Q: A phenylalanine on a helix, with leucines and glutamates nearby, marks this site on an ArsR/SmtB family transcription factor from Facklamia lactis.

The target is: MNYEKLSDTLKSIADPNRLQIIELLSCGGLKACEILEFFNFSQPTLSYHMKVLCSEDLVHKSKEGRWIFYTLNEDKIAEIDSHLHQIFTKDKDHCLCDPIIKQRKKEKSND

The starting nanobody is: QVQLVESGGGLVQPGRSLRLSCAASGYEDIIAAMAWYRQAPGKQRELVASILRLGRTAYADSVKGRFTISRDNGKNTVYLQMNSLKPEDTAVYYCNVKIKKYWGQGTQVTVSS

The two are predicted to dock like this:
Amino acid sequence: MNYEKLSDTLKSIADPNRLQIIELLSCGGLKACEILEFFNFSQPTLSYHMKVLCSEDLVHKSKEGRWIFYTLNEDKIAEIDSHLHQIFTKDKDHCLCDPIIKQRKKEKSND
Amino acid sequence: QVQLVESGGGLVQPGRSLRLSCAASGYEDIIAAMAWYRQAPGKQRELVASILRLGRTAYADSVKGRFTISRDNGKNTVYLQMNSLKPEDTAVYYCNVKIKKYWGQGTQVTVSS
């Protein structure tokens, strides 16, 4: 995965409804009708959101008899989570400012 | 694995209030979706109210304005405040987590004179 692909994936989840759909699916695979119980939108609207999520490989669609099921791609979710965690983590050990700040304090107090 | 402990049901007169609670245990993370369902005799189980981790709620039309769902994420506990109770609210109320996967044993709510 690169920054461009990660950005495309993040854009697909940057929607309040799609964030909530992903959170619902963390409970396990769900039928379309079960997802709809938690939203005020229509089945065509759900289908649109699921197409967006499937296109970024975040959600897998499968058919079992007459039912359509959606499941999270847990490997993809874990990959994104890891990249975001690394991006958001402050790297105190490589902060150049800390040595410079300590040196400036020492010089000021000697004066 | 998940264990659900329900409380708060009972017999009440019309117009009174009850508060149901359900604590989930045996689960390490904050539960994403919690809900209350109910089943009256001879009827199918129906969703009463649901709540997501960050507070999105949904209600059956028959209870909007009278019932309020809430949760305490630190305790993985879901509550149902039932105000202005009517005889048609009489049912067994079931706590549900993980969207129809784990169910409590149910608590009876009876509204009658």

How do they meet?

A: The binder's Ser50 and Ile99 lie against that residue, target Phe38. Every structure and binding outcome here comes from computational prediction, not measurement. Numbering is sequential along each chain, not by an antibody scheme. Mutations are always in the binder, and the residues they touch are the target's.

Q: What do Ala32→Lys in CDR1 and Arg53→Lys in CDR2 do?

A: Both original residues touch target Glu23, the arginine through a salt bridge. Predicted binding is about unchanged, so the starting design remains the parent, the best so far. Lys32 adds contact with Cys27 and a hydrogen bond to Ser26, perhaps offsetting the salt bridge that Lys53 lacks.

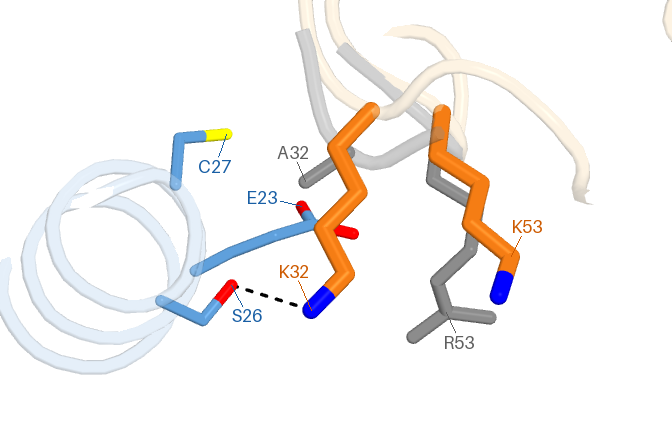
Ala32→Lys and Arg53→Lys beside target Glu23, Ser26 and Cys27, with old side chains gray, new ones orange and target residues blue. Throughout, dashed lines are the polar contacts of just the one model drawn; the discussion ignores those that don't recur across predictions.

Q: And Arg53→Asp with Lys100→Gln in CDR3?

A: The parent's residues form salt bridges to target Glu23 and Glu37, respectively. This mutant scores below the parent and has no reliable modelled placement. Removing both bridges while putting an acid near Glu23 may be responsible.

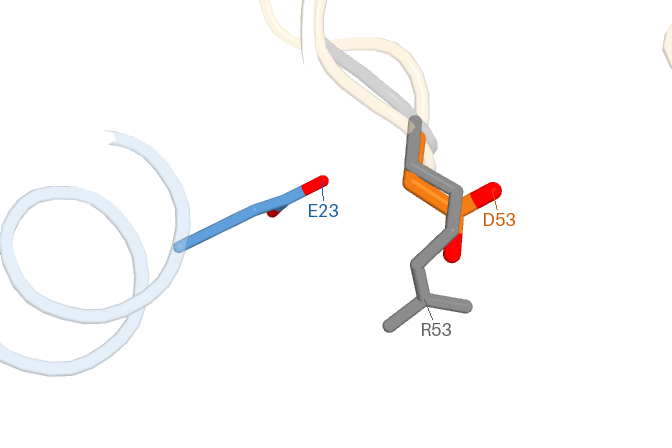
Arg53→Asp beside target Glu23.

Q: What about Leu52→His, Arg53→His and Ile99→Val?

A: Leu52 touches target Gln20, Arg53 pairs with Glu23, and Ile99 in CDR3 covers Leu24, Cys27, Leu30 and Phe38. Predicted binding is reduced. The complex is too uncertain to read, and no single mutation can be blamed.

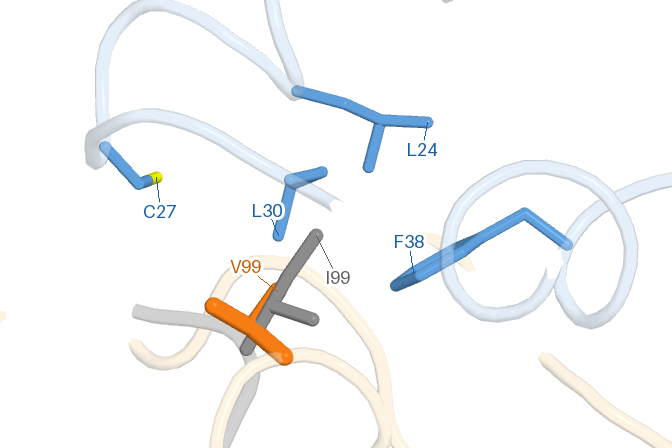
Ile99→Val among target Leu24, Cys27, Leu30 and Phe38.

Q: How do Ser50→Ala and Leu52→Phe fare?

A: These CDR2 positions rest against target Phe38 and Gln20, respectively. The pair is predicted to strengthen binding greatly, and this mutant becomes the parent. Ala50 stays on Phe38, while Phe52 spans Gln20, Glu23, Leu24 and Phe38. The binder's framework Leu47 also reaches Phe38, although Arg53 loses its salt bridge. The ring probably buries more nonpolar surface, but its share cannot be separated from alanine's.

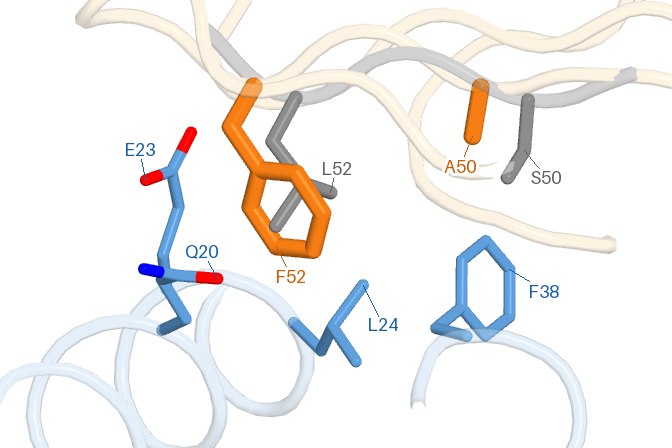
Leu52→Phe and Ser50→Ala with target Gln20, Glu23, Leu24 and Phe38.

Q: What happens with Phe52→Tyr and Lys98→Arg?

A: Phe52 has the contacts just described, and Lys98 in CDR3 touches target Cys27. The mutant scores far below the parent, with no dependable docking. Burying tyrosine's hydroxyl could be costly, though the arginine may contribute.

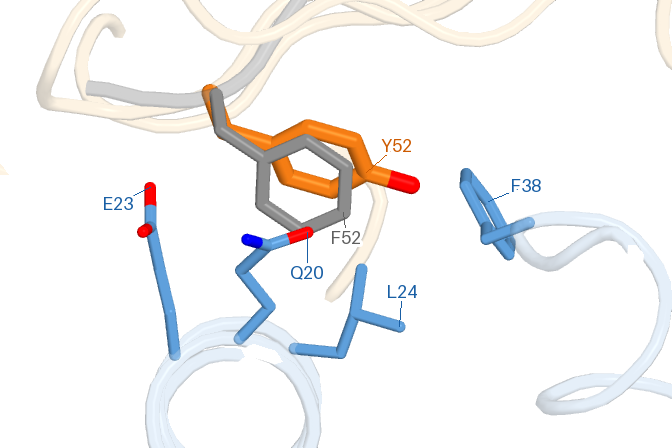
Phe52→Tyr overlaid on the parent's pose, with target Gln20, Glu23, Leu24 and Phe38.

Q: And Arg53→Pro with Ile99→Val?

A: Arg53 touches target Glu23 and hydrogen-bonds to it through its own backbone, while Ile99 meets Leu24, Leu30 and Phe38. Predicted binding is sharply reduced, and the new contacts are uncertain. Proline has no backbone NH to donate, so it plausibly breaks that bond.

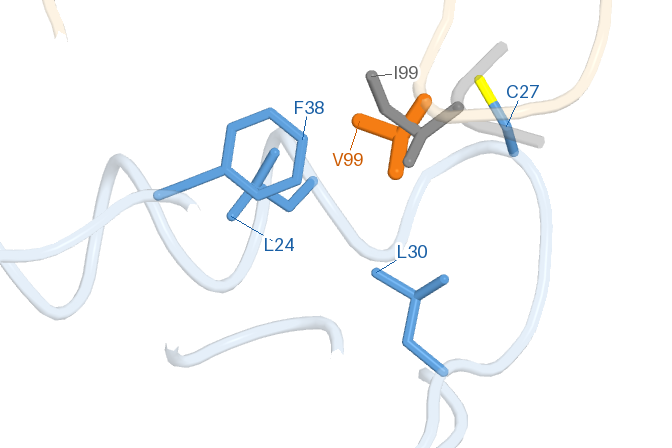
Ile99→Val near target Leu24, Cys27, Leu30 and Phe38.

Q: What of Phe52→Trp with Ile99→Tyr?

A: Both parent residues touch target Leu24 and Phe38. The pair is predicted to weaken binding greatly. No trustworthy arrangement emerges, and two enlarged side chains may be crowding the same patch.

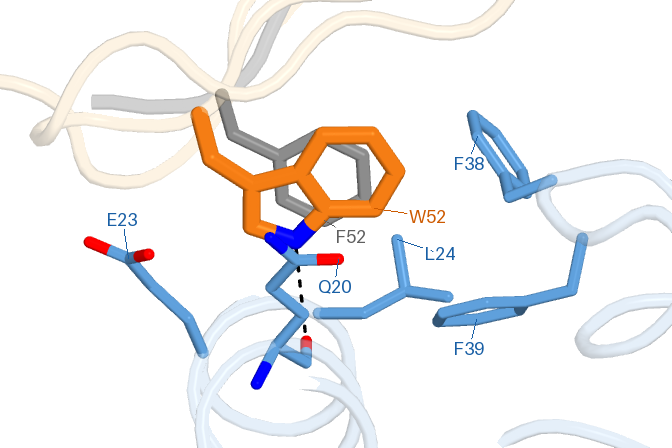
Phe52→Trp with target Gln20, Glu23, Leu24, Phe38 and Phe39.

Q: How about Ala50→Gly, Phe52→Arg and Ile99→Leu?

A: All three positions contact target Phe38. This mutant scores far below the parent and cannot be placed with confidence. Trading an aromatic ring for a charge probably suits this nonpolar patch poorly, though the other mutations could also disturb it.

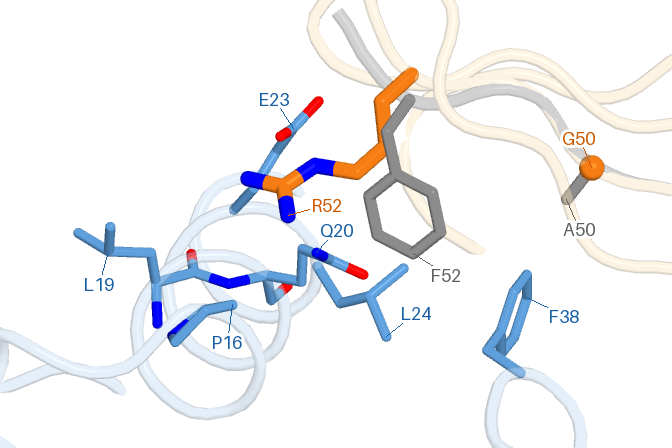
Phe52→Arg and Ala50→Gly overlaid on the parent's pose, near target Gln20, Glu23, Leu24 and Phe38.

Q: What do Arg53→Tyr and Arg56→Tyr do?

A: Arg53 lies on target Glu23. Arg56, also in CDR2, touches Gln20 and Phe39 and hydrogen-bonds to Gln20 and the Phe38 backbone. Predicted binding is essentially unchanged, and the parent stays. Both hydrogen bonds involving backbone survive, as does packing against Gln20, but the other contacts go, along with binder Lys100's salt bridge. Neither arginine seems essential.

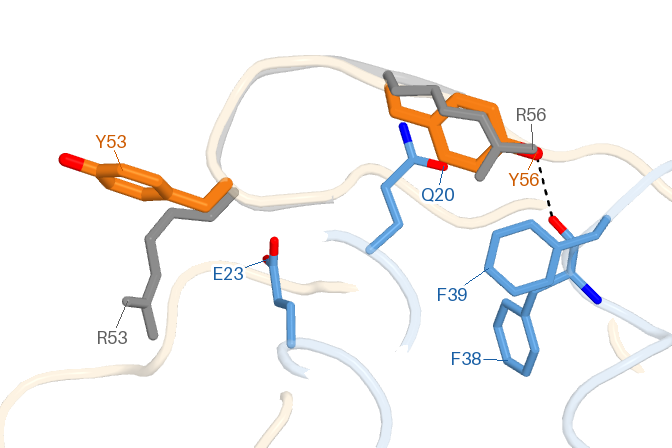
Arg56→Tyr and Arg53→Tyr with target Gln20, Glu23, Phe38 and Phe39.

Q: And Phe52→Tyr with Arg56→Lys?

A: Both parent residues engage target Gln20 and Phe38. Predicted binding is greatly reduced, with no settled geometry. Both Tyr52 mutants fare alike, which casts suspicion on the hydroxyl without isolating it.

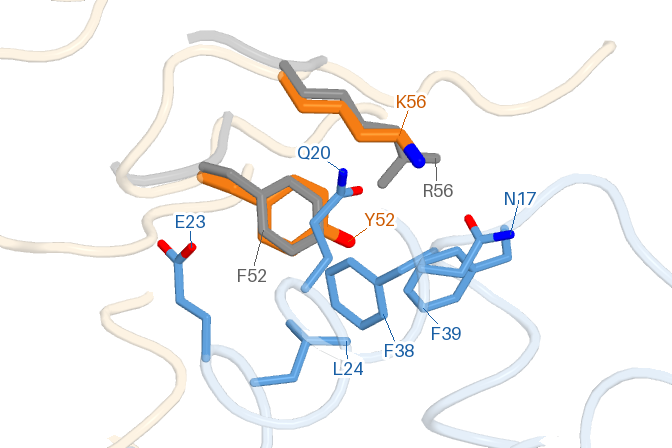
Phe52→Tyr and Arg56→Lys overlaid on the parent's pose, near target Gln20, Glu23, Phe38 and Phe39.

Q: What about Phe52→Trp with Arg53→Gly?

A: Phe52 reaches from target Gln20 to Phe38, and Arg53 rests on Glu23. The mutant scores below the parent. Trp52 keeps the ring's contacts, adding Phe39 and a hydrogen bond to the Gln20 backbone, and Gly53 keeps its backbone bond. However, binder Ala58 leaves Phe38 and Lys100 loses its bridge to Glu37. The larger ring or more flexible loop may shift the binder.

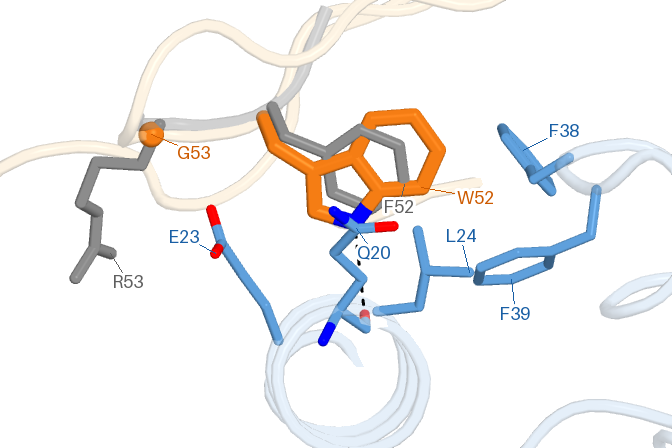
Phe52→Trp and Arg53→Gly with target Gln20, Glu23, Leu24, Phe38 and Phe39.

Q: What does Ile99→Val do alone?

A: Ile99 touches target Leu24, Leu30 and Phe38. Predicted binding is improved, and Val99 joins the parent. It keeps Leu30 and Phe38 but gives up Leu24, so the contacts do not explain the gain. The earlier mutants containing Val99 probably suffered from their other mutations.

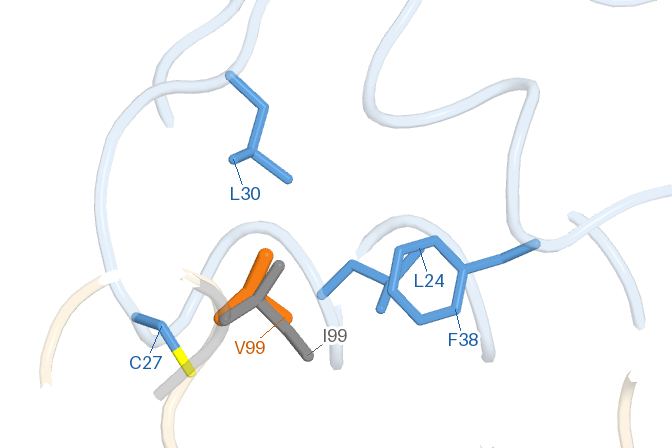
Ile99→Val beside target Leu24, Cys27, Leu30 and Phe38.

Q: How do Ala50→Tyr, Arg56→Leu and Lys98→Val fare?

A: Ala50 meets target Phe38, Arg56 engages Gln20, Phe38 and Phe39, and Lys98 touches Cys27. The combination is predicted to weaken binding. Tyr50 adds a hydrogen bond to the Phe38 backbone and Val98 stays on Cys27, but Leu56 retains only packing against Gln20. Binder Leu47 loses Glu37 and Phe38, possibly displaced by the bulky tyrosine.

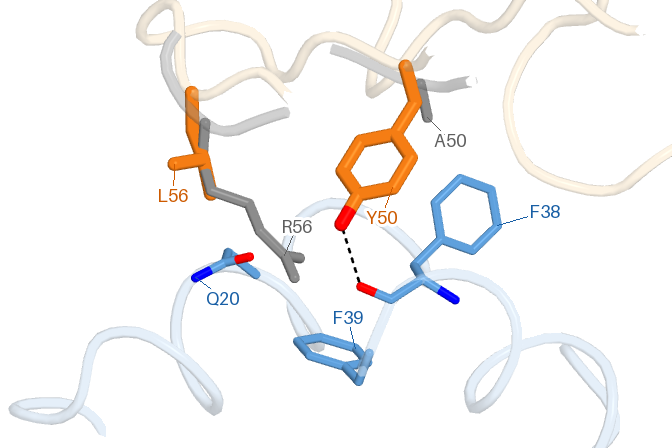
Arg56→Leu and Ala50→Tyr with target Gln20, Phe38 and Phe39.

Q: And Ala32→Gln with Arg53→Glu?

A: Ala32 only grazes target Glu23, Ser26 and Cys27, while Arg53 lies against Glu23. The mutant scores far below the parent, and its position is unresolved. Repulsion from Glu23 would fit both this and the Asp53 mutant, although neither tests the acid alone.

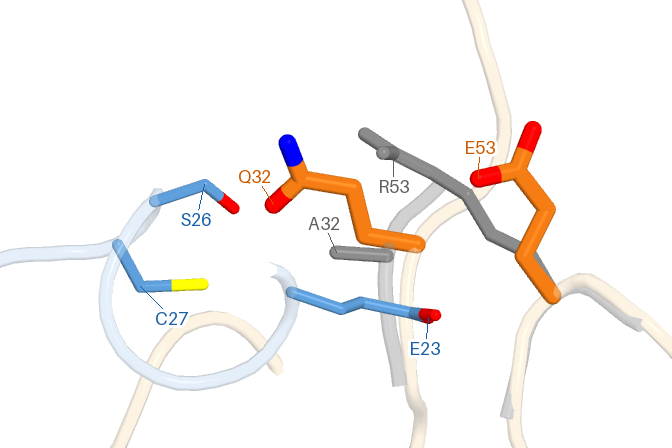
Arg53→Glu and Ala32→Gln overlaid on the parent's pose, with target Glu23, Ser26 and Cys27.

Q: What happens with Ala33→Leu and Arg56→Gly?

A: The backbone of Ala33, in CDR1, hydrogen-bonds to target Glu23, and Arg56 bonds to Gln20 and the Phe38 backbone. This mutant scores above the parent and replaces it. Leu33 only brushes Glu23, Leu24 and Phe38, Gly56 hardly reaches Gln20, and binder Val99 loses Phe38. These sparser contacts leave the improvement unexplained.

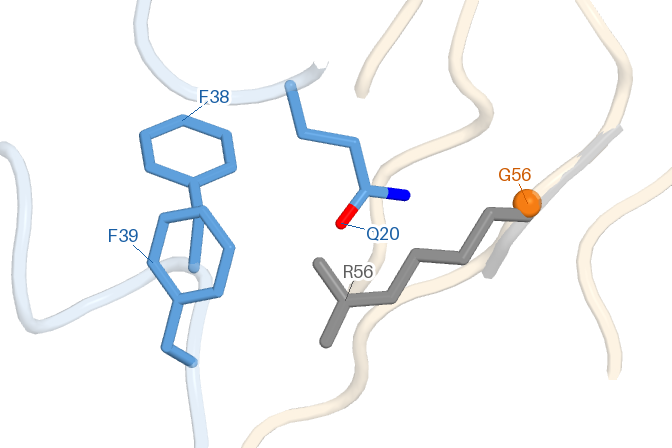
Arg56→Gly with target Gln20, Phe38 and Phe39.

Q: What about Ala32→His, Arg53→Phe and Lys98→Asn?

A: Ala32 now has no consistent contact, Arg53 touches target Glu23, and Lys98 touches Cys27. Predicted binding is improved, and all three are kept. His32 lies against Glu23, Ser26 and Cys27, Phe53 preserves the backbone bond, and Asn98 stays on Cys27. Binder Phe52 gains Phe39, while Val99 settles onto Cys27 and Phe38, away from Leu24. Broader packing may explain the gain, which belongs to the set.

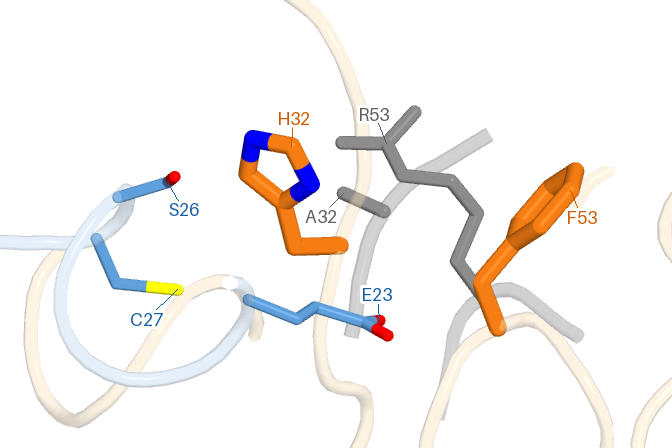
Ala32→His and Arg53→Phe with target Glu23, Ser26 and Cys27.

Q: Which design is best overall?

A: That mutant, which scores far above the start and has a confidently predicted interface. It carries Ala32→His, Ala33→Leu, Ser50→Ala, Leu52→Phe, Arg53→Phe, Arg56→Gly, Lys98→Asn and Ile99→Val.

Its sequence is: QVQLVESGGGLVQPGRSLRLSCAASGYEDIIHLMAWYRQAPGKQRELVAAIFFLGGTAYADSVKGRFTISRDNGKNTVYLQMNSLKPEDTAVYYCNVNVKKYWGQGTQVTVSS

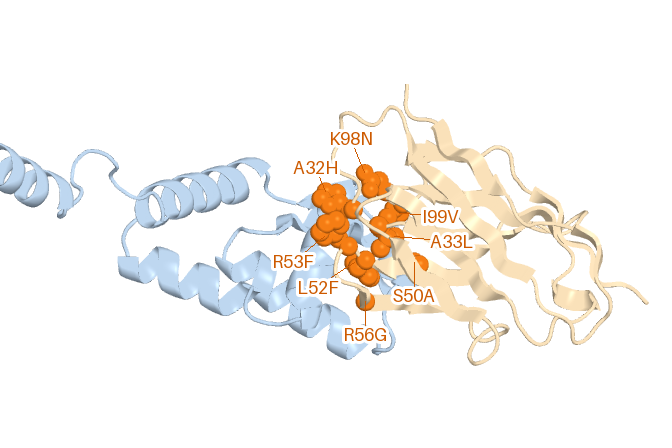
The final complex, with the target pale blue, the binder pale orange and side chains that differ from the start as orange spheres.

Q: What does this target want from a binder?

A: The predictions favor nonpolar packing around target Phe38, supplied by binder Leu33, Leu47, Ala50, Phe52, Ala58 and Val99. Size appears to matter: a small residue at 50, phenylalanine at 52, and valine over isoleucine at 99, the only preference tested alone. Binder His32 and Asn98 cover target Cys27. Position 53 offers a backbone hydrogen bond to target Glu23 and accepts several side chains, while the starting salt bridges and Arg56 appear dispensable.

Judging from combined mutations, the predictions disfavor acids or proline at 53, tyrosine at 50 or 99, and polar, charged or larger replacements for Phe52.